Interviewer: The target is an HD domain-containing protein from Bacillaceae: MSVIQKAISFAAKAHKNQYRKSTDIPYITHPFAVGMLLQEAKCTDAVVAAGILHDTIEDTSTTFEELTEHFGVQIANLVRVASEHDKSLPWSQRKQHTIDMLKDAN

The starting minibinder is: QSLMEKIKELYKEFMEKIRKKAKKNKDDPKVIEKIFIVLVFFGKFVYDVQEGDKEYSFEEEVKYLEQLLQ

Co-folded model of the target and the binder:
């Protein structure tokens, strides 16, 4: 089973009883759409898988260690980078934190 | 012009910028991380618009995504 297929299965299970607000549409449709964007951008299968998994740490009981065991440290690190670390902060501060985190790359 | 039409135009513009940056820097893990984060956050923005959950400014979101991609 491909890493993308494994990520879909894992994320669908992790988001099982989650739905889009005020609907019966499963939440997994959002991470799946993110994976489609990454695939259209010609990202590697590992990066696409990380996109499909991107909300598992933030919105489920999934841990970084669990993702590392199932998908390896590279995918787990991408998911952790995408996770918002302190949701108690105002929106502007969370956005600036992400900008600052990424500034060291060209 | 509707918000969804603006989002479709933004999508096309950002995908071109992302493809150029990826081609120029294809093996740089920091650039790959930037592209990943930009596309994840673009997807979150589209999701938030579809949900109607929060106040949004299209112009501020475009500015934010551009800063992430720099």
């Amino acid at each position: 089973m491909s890493v993308i297929q494994k990520a879909i299965s894992f994320a669908a299970k992790a988001h099982k009883n989650q739905y889009r607000k005020s609907t019966d549409i499963p939440y997994i449709t959002h991470p799946f759409a993110v994976g489609m964007l990454l695939q259209e951008a010609k990202c590697t299968d590992a990066v696409v898988a990380a996109g499909i998994l991107h909300d598992t740490i933030e919105d489920t009981s999934t841990t970084f260690e669990e993702l590392t065991e199932h998908f390896g440290v590279q995918i787990a690190n991408l998911v952790r980078v995408a996770s918002e670390h302190d949701k108690s902060l105002p929106w502007s501060q969370r956005k600036q934190h992400t900008i600052d985190m990424l500034k060291d790359a060209n | 012009q509707s918000l969804m039409e603006k989002i479709k135009e933004l999508y096309k513009e950002f995908m071109e910028k992302i493809r150029k940056k990826a081609k120029k820097n294809k093996d740089d893990p920091k650039v790959i991380e930037k592209i990943f984060i930009v596309l994840v956050f673009f997807g979150k923005f589209v999701y938030d618009v579809q949900e109607g959950d929060k106040e949004y400014s299209f112009e501020e979101e475009v500015k934010y995504l551009e800063q992430l991609l720099q």

Designer: Every structure and effect here comes from a computed prediction, not a measurement.

Interviewer: What happens to binding with A22L, in the binder's first helix?

Designer: It is predicted to go up. Alanine has no steady partner, while the longer leucine reaches target C43, plausibly extending the nonpolar interface. Binder R19 also gains contacts with target E40 and A41, although two contacts elsewhere disappear. A22L enters the baseline.

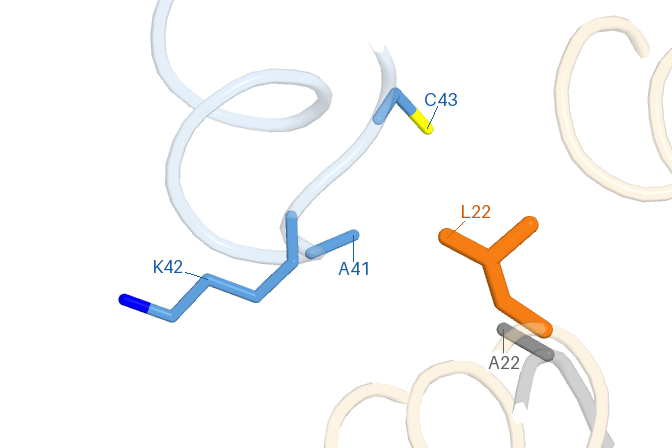
A22L beside target A41, K42 and C43, with the old side chain gray, the new one orange and target residues blue. The close-ups each come from a single predicted structure, whose polar contacts are dashed; some don't hold up in repeat predictions, and the text doesn't count them.

Interviewer: Should I be hopeful or worried about Y64F with L68F, in the third helix?

Designer: Worried, as binding is predicted to worsen. Binder position 64 moves from target K95 and I99 to W91 and R94, and position 68 loses target T98, I99 and L102. The whole binder shifts, perhaps because a rigid ring fits poorly where leucine sat, but this step doesn't separate the mutations. The baseline stays.

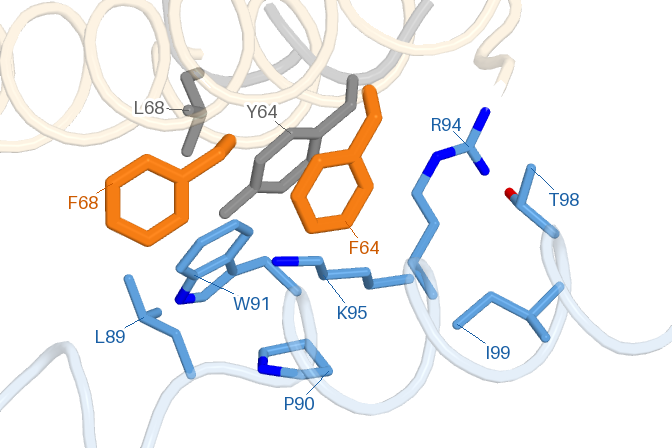
Y64F and L68F with target W91, R94, K95, T98 and I99.

Interviewer: Does Y11R, in the first helix, together with Y64F favour or disfavour binding?

Designer: The pair favours predicted binding and joins the baseline. Binder R11 keeps the contact with target L37 and adds a salt bridge to E40, while binder K44 loses its bridge to target D55. F64 stays against target K95 and I99, so that packing needs no hydroxyl. Neither mutation gets sole credit, but L68F now looks the likelier cause of the previous loss.

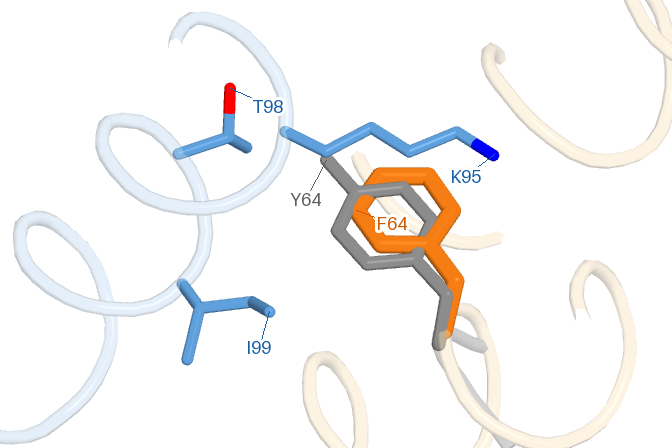
Y64F with target K95, T98 and I99.

Interviewer: What affinity change is expected from I35V with Y56A?

Designer: None to speak of is predicted. Binder position 35, in the second helix, only grazes target C43 with either side chain, and loop position 56 has no steady partner, so there seems little to lose by trimming them. Binder L22 does slip off target C43. Neither mutation is kept.

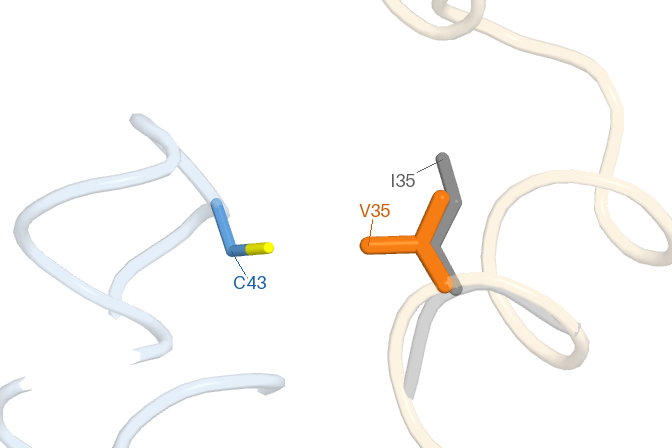
I35V beside target C43.

Interviewer: Is the effect of F36D with Q50E, both in the second helix, positive, negative or null?

Designer: Strongly negative in the prediction. Binder F36 nestles among target L38, V47, A50, G51, L78 and A82; aspartate retains only V47 and L78, and the binder shifts. Burying a charge in such a nonpolar pocket is probably costly. However, Q50E also loses a hydrogen bond to target R20, so the blame may be shared. Both are dropped.

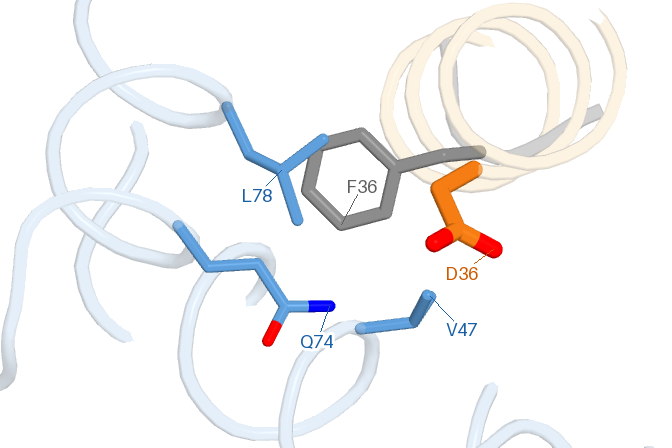
F36D with target V47, Q74 and L78, the old binder laid onto the new pose.

Interviewer: Would R11Y, L22H and E61L together help or hurt the interaction?

Designer: Hurt, by a large predicted margin. Binder Y11 trades the salt bridge with target E40 for a hydrogen bond and packing. H22 leaves target C43 to bond with the backbone of A41 and K42. In the third helix, L61 gives up a salt bridge to target K95 and touches W91. The new contacts apparently don't repay the losses, and the baseline stands.

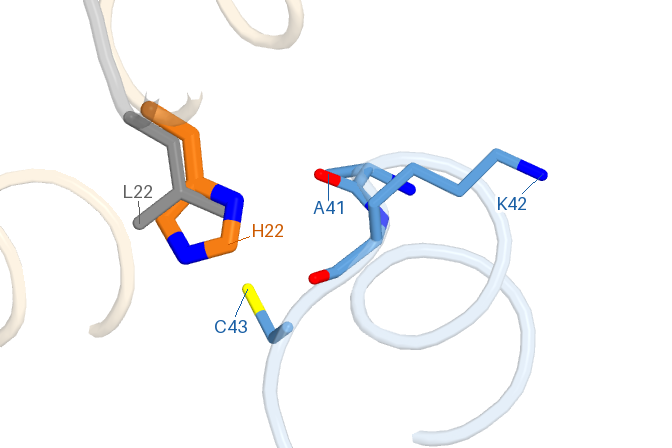
L22H with target A41, K42 and C43.

Interviewer: What happens to binding with M15S, K30M and E33Y?

Designer: It is predicted to fall sharply. In the first helix, binder M15 lies against target E40 and A41, whereas serine hardly reaches E40, and binder R19 loses its hold on both. In the second helix, M30 adds target N106 to its A105 contact, while Y33 keeps target L78 but loses V81. Loosening the first helix is one plausible cause. None is kept.

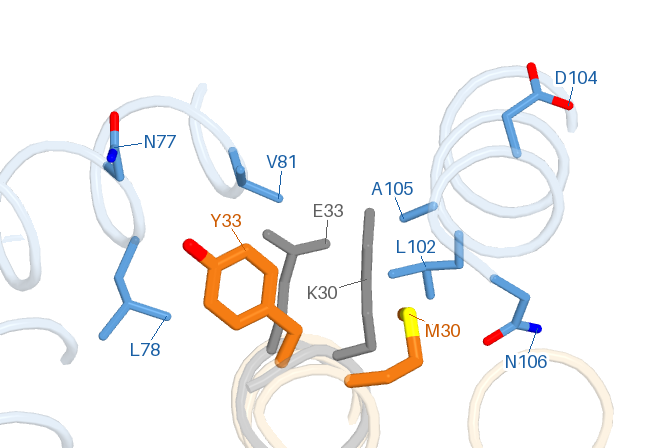
K30M and E33Y with target L78, V81, A105 and N106.

Interviewer: Should I welcome or worry about V40I with K44R, in the second helix?

Designer: Neither, as they seem to leave modelled binding alone. Binder I40 touches target H54 just as valine does. R44 turns glancing contacts into salt bridges with target D55 and E58 and a hydrogen bond to the A82 backbone. The cost of stripping water from those charges may cancel the gain. The baseline is unchanged.

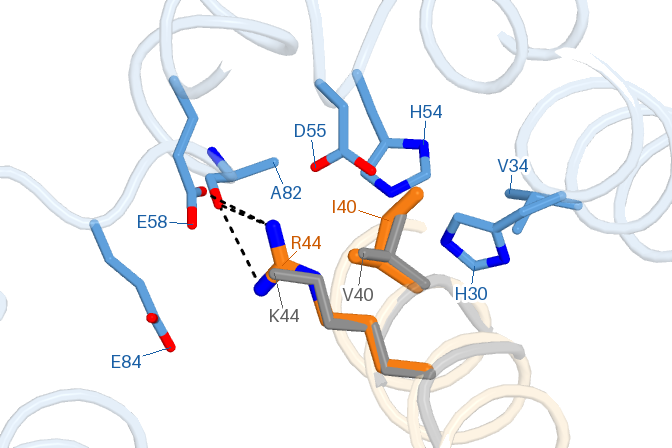
K44R and V40I with target H54, D55, E58 and A82.

Interviewer: Do M15Y, L22D and E33I favour or disfavour binding?

Designer: They disfavour it in the prediction. Binder Y15 keeps methionine's partners and bonds to the backbone of target L37, but D22 loses target C43, and I33 exchanges target L78 and V81 for L102. Binder R19 again lets go of target E40 and A41. Any of the three mutations could contribute, and none carries forward.

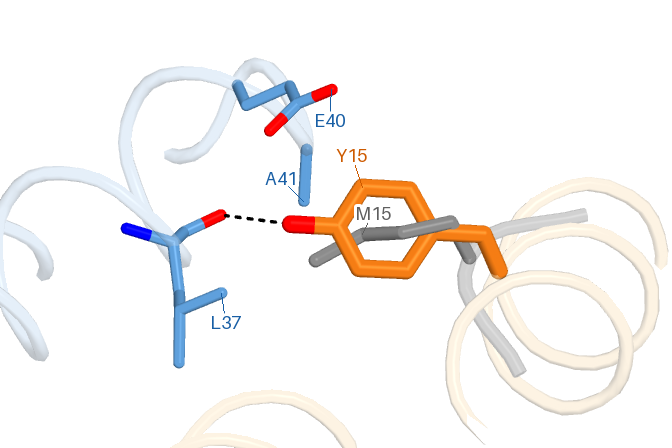
M15Y with target L37, E40 and A41.

Interviewer: What is the expected affinity change for V40Q alone?

Designer: Essentially none is expected. Glutamine rests against target H54 as valine does. Elsewhere, binder K44 gains target W91 and binder F36 loses target V47. Given the isoleucine result too, position 40 appears to accept both polar and nonpolar side chains. Valine stays.

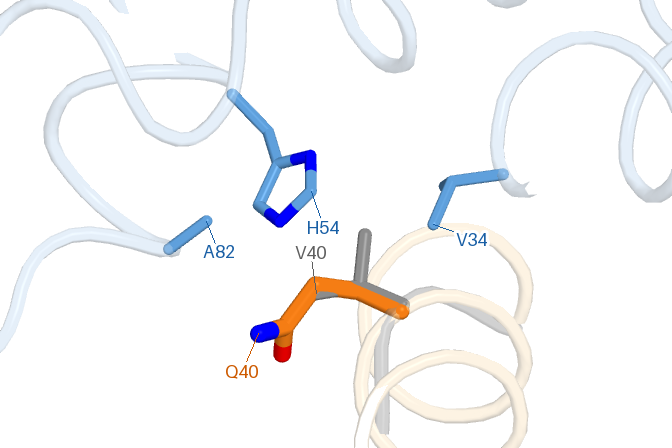
V40Q with target V34, H54 and A82.

Interviewer: Is the effect of F36Q with F64Q positive, negative or null?

Designer: Very negative for predicted binding. The variant cannot be placed reliably on the target, so its contacts are unknown. In the baseline, binder F36 fills the pocket around target L38, V47 and L78, and F64 covers target K95 and I99. Making both polar probably removes important hydrophobic anchoring. The rings remain.

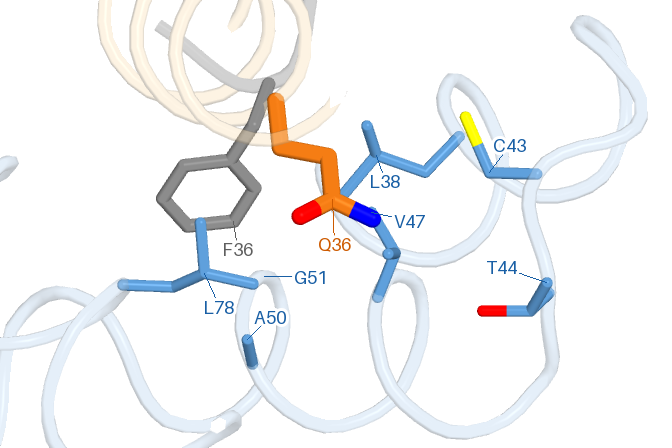
F36Q with target L38, V47, A50, G51 and L78, the variant laid onto the earlier design's pose.

Interviewer: Would M15F by itself help or hurt?

Designer: It is predicted to hurt. The ring adds target L37 to the E40 and A41 contacts, but binder R19 comes off target A41 and binder L22 off target C43. Serine and tyrosine here also coincide with R19 losing contacts, which suggests flexible methionine fills this space while letting its neighbours settle. M15 stays.

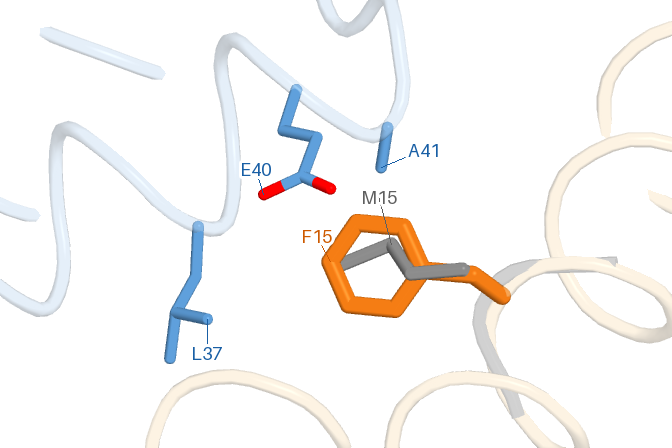
M15F with target L37, E40 and A41.

Interviewer: What happens to binding in the R11L variant?

Designer: It is predicted to stay put. Leucine keeps the contact with target L37 but cannot form the salt bridge to E40, and binder F42 loses target L37. The bridge therefore seems dispensable, which cautions against crediting it for the earlier gain from Y11R with Y64F. The baseline keeps arginine.

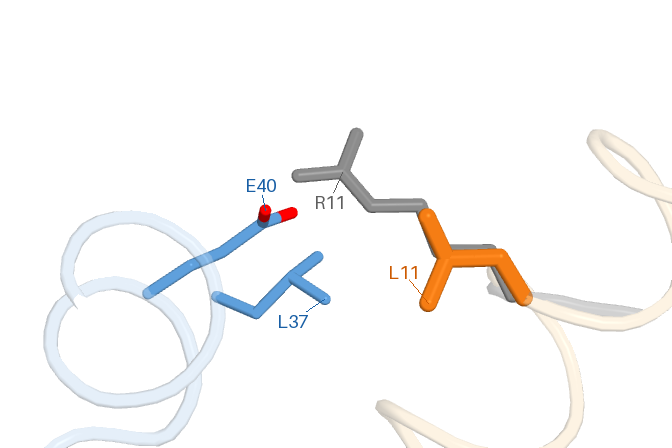
R11L with target L37 and E40.

Interviewer: Should I be hopeful or worried about I37V, L39F and E61K?

Designer: Worried, since predicted binding weakens. In the second helix, binder V37 keeps target L102 but loses V81 and A82, although F39 spreads from target L38 onto L37 and A41. K61 loses the salt bridge to target K95, whose charge it now shares. The lost packing and charge pairing may outweigh the larger ring's reach. All three are dropped.

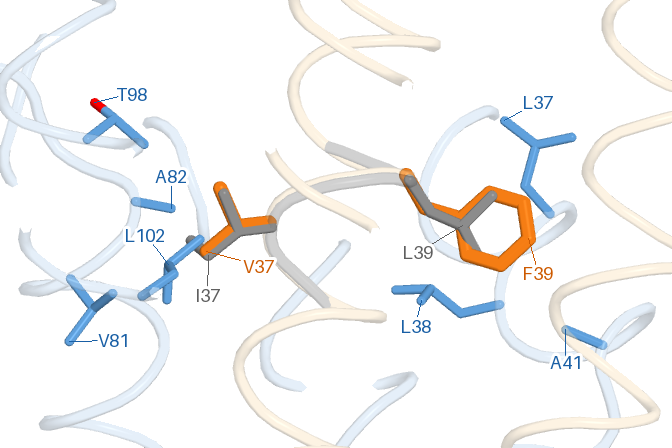
L39F and I37V with target L37, L38, A41, V81, A82 and L102.

Interviewer: Do M4A, I18A and E33R favour or disfavour binding?

Designer: They favour it in the prediction, and all join the baseline. In the first helix, position 4 has no steady partner and position 18 only brushes target A41, before and after. Binder R33 keeps target L78, trades V81 for L102 and A105, and hydrogen bonds to the A105 backbone. Arginine's long stem and polar tip plausibly suit this spot, though the step doesn't isolate it. Among other rearrangements, binder K44 regains its bridge to target D55.

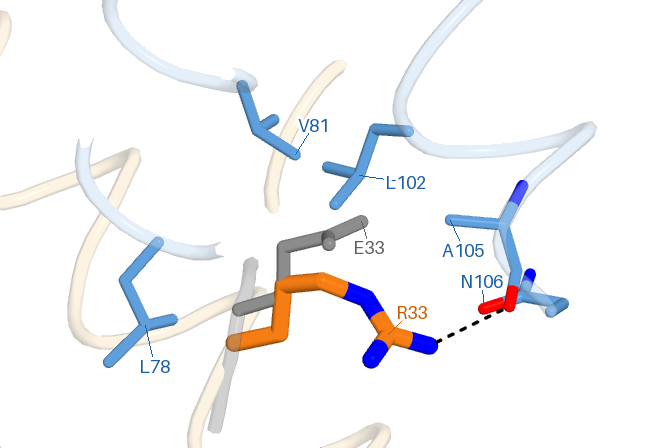
E33R with target L78, V81, L102, A105 and N106.

Interviewer: What affinity change is expected from R19Q with F36Y?

Designer: No real change is predicted. Binder Q19 preserves the contacts with target E40 and A41 and removes a positive charge near target K42. Y36 occupies the same pocket, adding target A82 and a hydrogen bond to the A50 backbone. These look like gains, and the contacts don't clearly explain the flat result. Neither is kept.

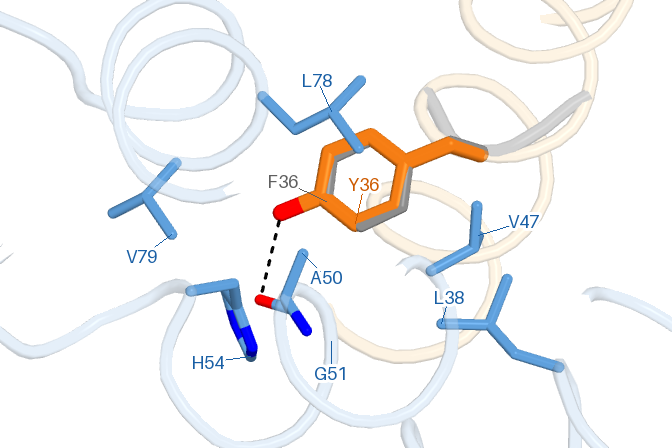
F36Y with target L38, V47, A50, G51 and L78.

Interviewer: Is the effect of F41L with E51Y, both in the second helix, positive, negative or null?

Designer: Negative, as modelled. Binder F41 lies against target K95 and T98, while the smaller leucine scarcely reaches T98. Y51 still touches target R20 but gives up glutamate's salt bridge to it and the contacts with target K21. Either loss could explain the decline, and the baseline holds.

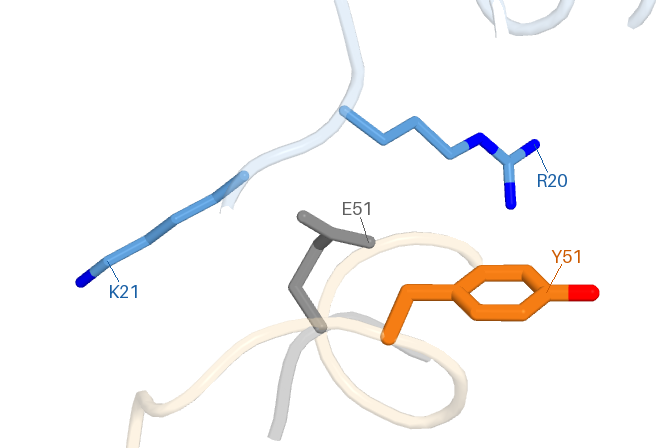
E51Y with target R20 and K21.

Interviewer: Would R33K, F36Y and Y47M help or hurt?

Designer: Neither, really, in the prediction. Binder K33 retains only target L102, while Y36 stays in its pocket and bonds to the backbone of target A50 and L78. Further along the second helix, M47 covers target R20, Y27 and H30 just as tyrosine does. The swaps may each be tolerated, or their effects may cancel. They aren't adopted.

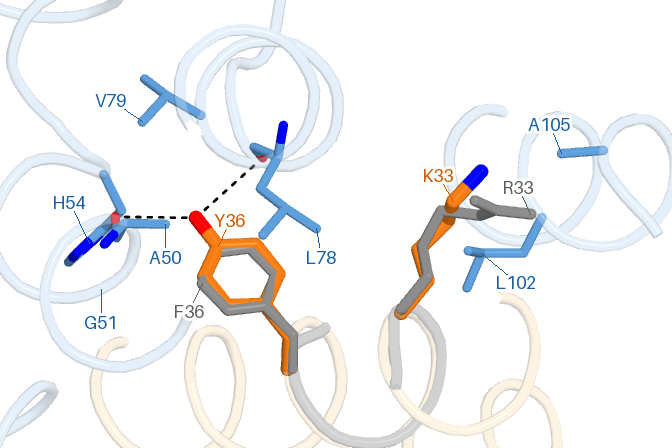
F36Y and R33K with target A50, L78, L102 and A105.

Interviewer: Which design comes out best overall?

Designer: The one carrying M4A, Y11R, I18A, A22L, E33R and Y64F. Its predicted binding is far better than the starting design's, and its interface is modelled with confidence.

Its sequence is: QSLAEKIKELRKEFMEKARKKLKKNKDDPKVIRKIFIVLVFFGKFVYDVQEGDKEYSFEEEVKFLEQLLQ

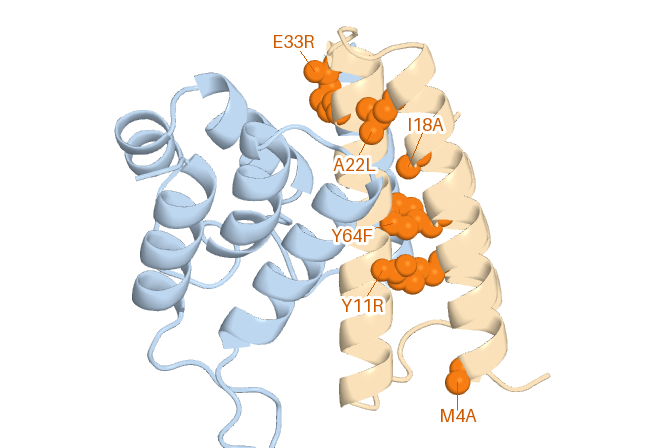
The final complex, with the target pale blue, the binder pale orange and side chains that differ from the start as orange spheres.

Interviewer: So what does this target want from a binder?

Designer: The predictions favour a second helix with a hydrophobic centre. That means an aromatic ring at binder position 36, phenylalanine or tyrosine, in the pocket formed by target L38, V47, A50, G51 and L78. Beside it, the best design has I37 against target V81 and A82, and F41 against target K95 and T98. Toward the helix ends, the predictions lean to a long, positive side chain at 33, tyrosine or methionine at 47, and glutamate at 51 facing target R20 and K21.

On the flanking helices, they favour methionine at 15 against target E40 and A41, phenylalanine at 64 and leucine at 68 around target I99, and glutamate retained at 61. Leucine at 22 improves predicted binding on its own, although neither it nor E61 has a steady contact in the final model. Positions 11 and 40 appear more forgiving.

The predictions disfavour phenylalanine at 15. From combined mutations, and so less certainly, they also argue against aspartate or glutamine at 36, serine or tyrosine at 15, polar residues at 22, smaller side chains at 37 and 41, glutamine at 64 and a ring at 68. Extra hydrogen bonds and salt bridges often bring no predicted gain, so preserving well-fitted nonpolar packing comes first.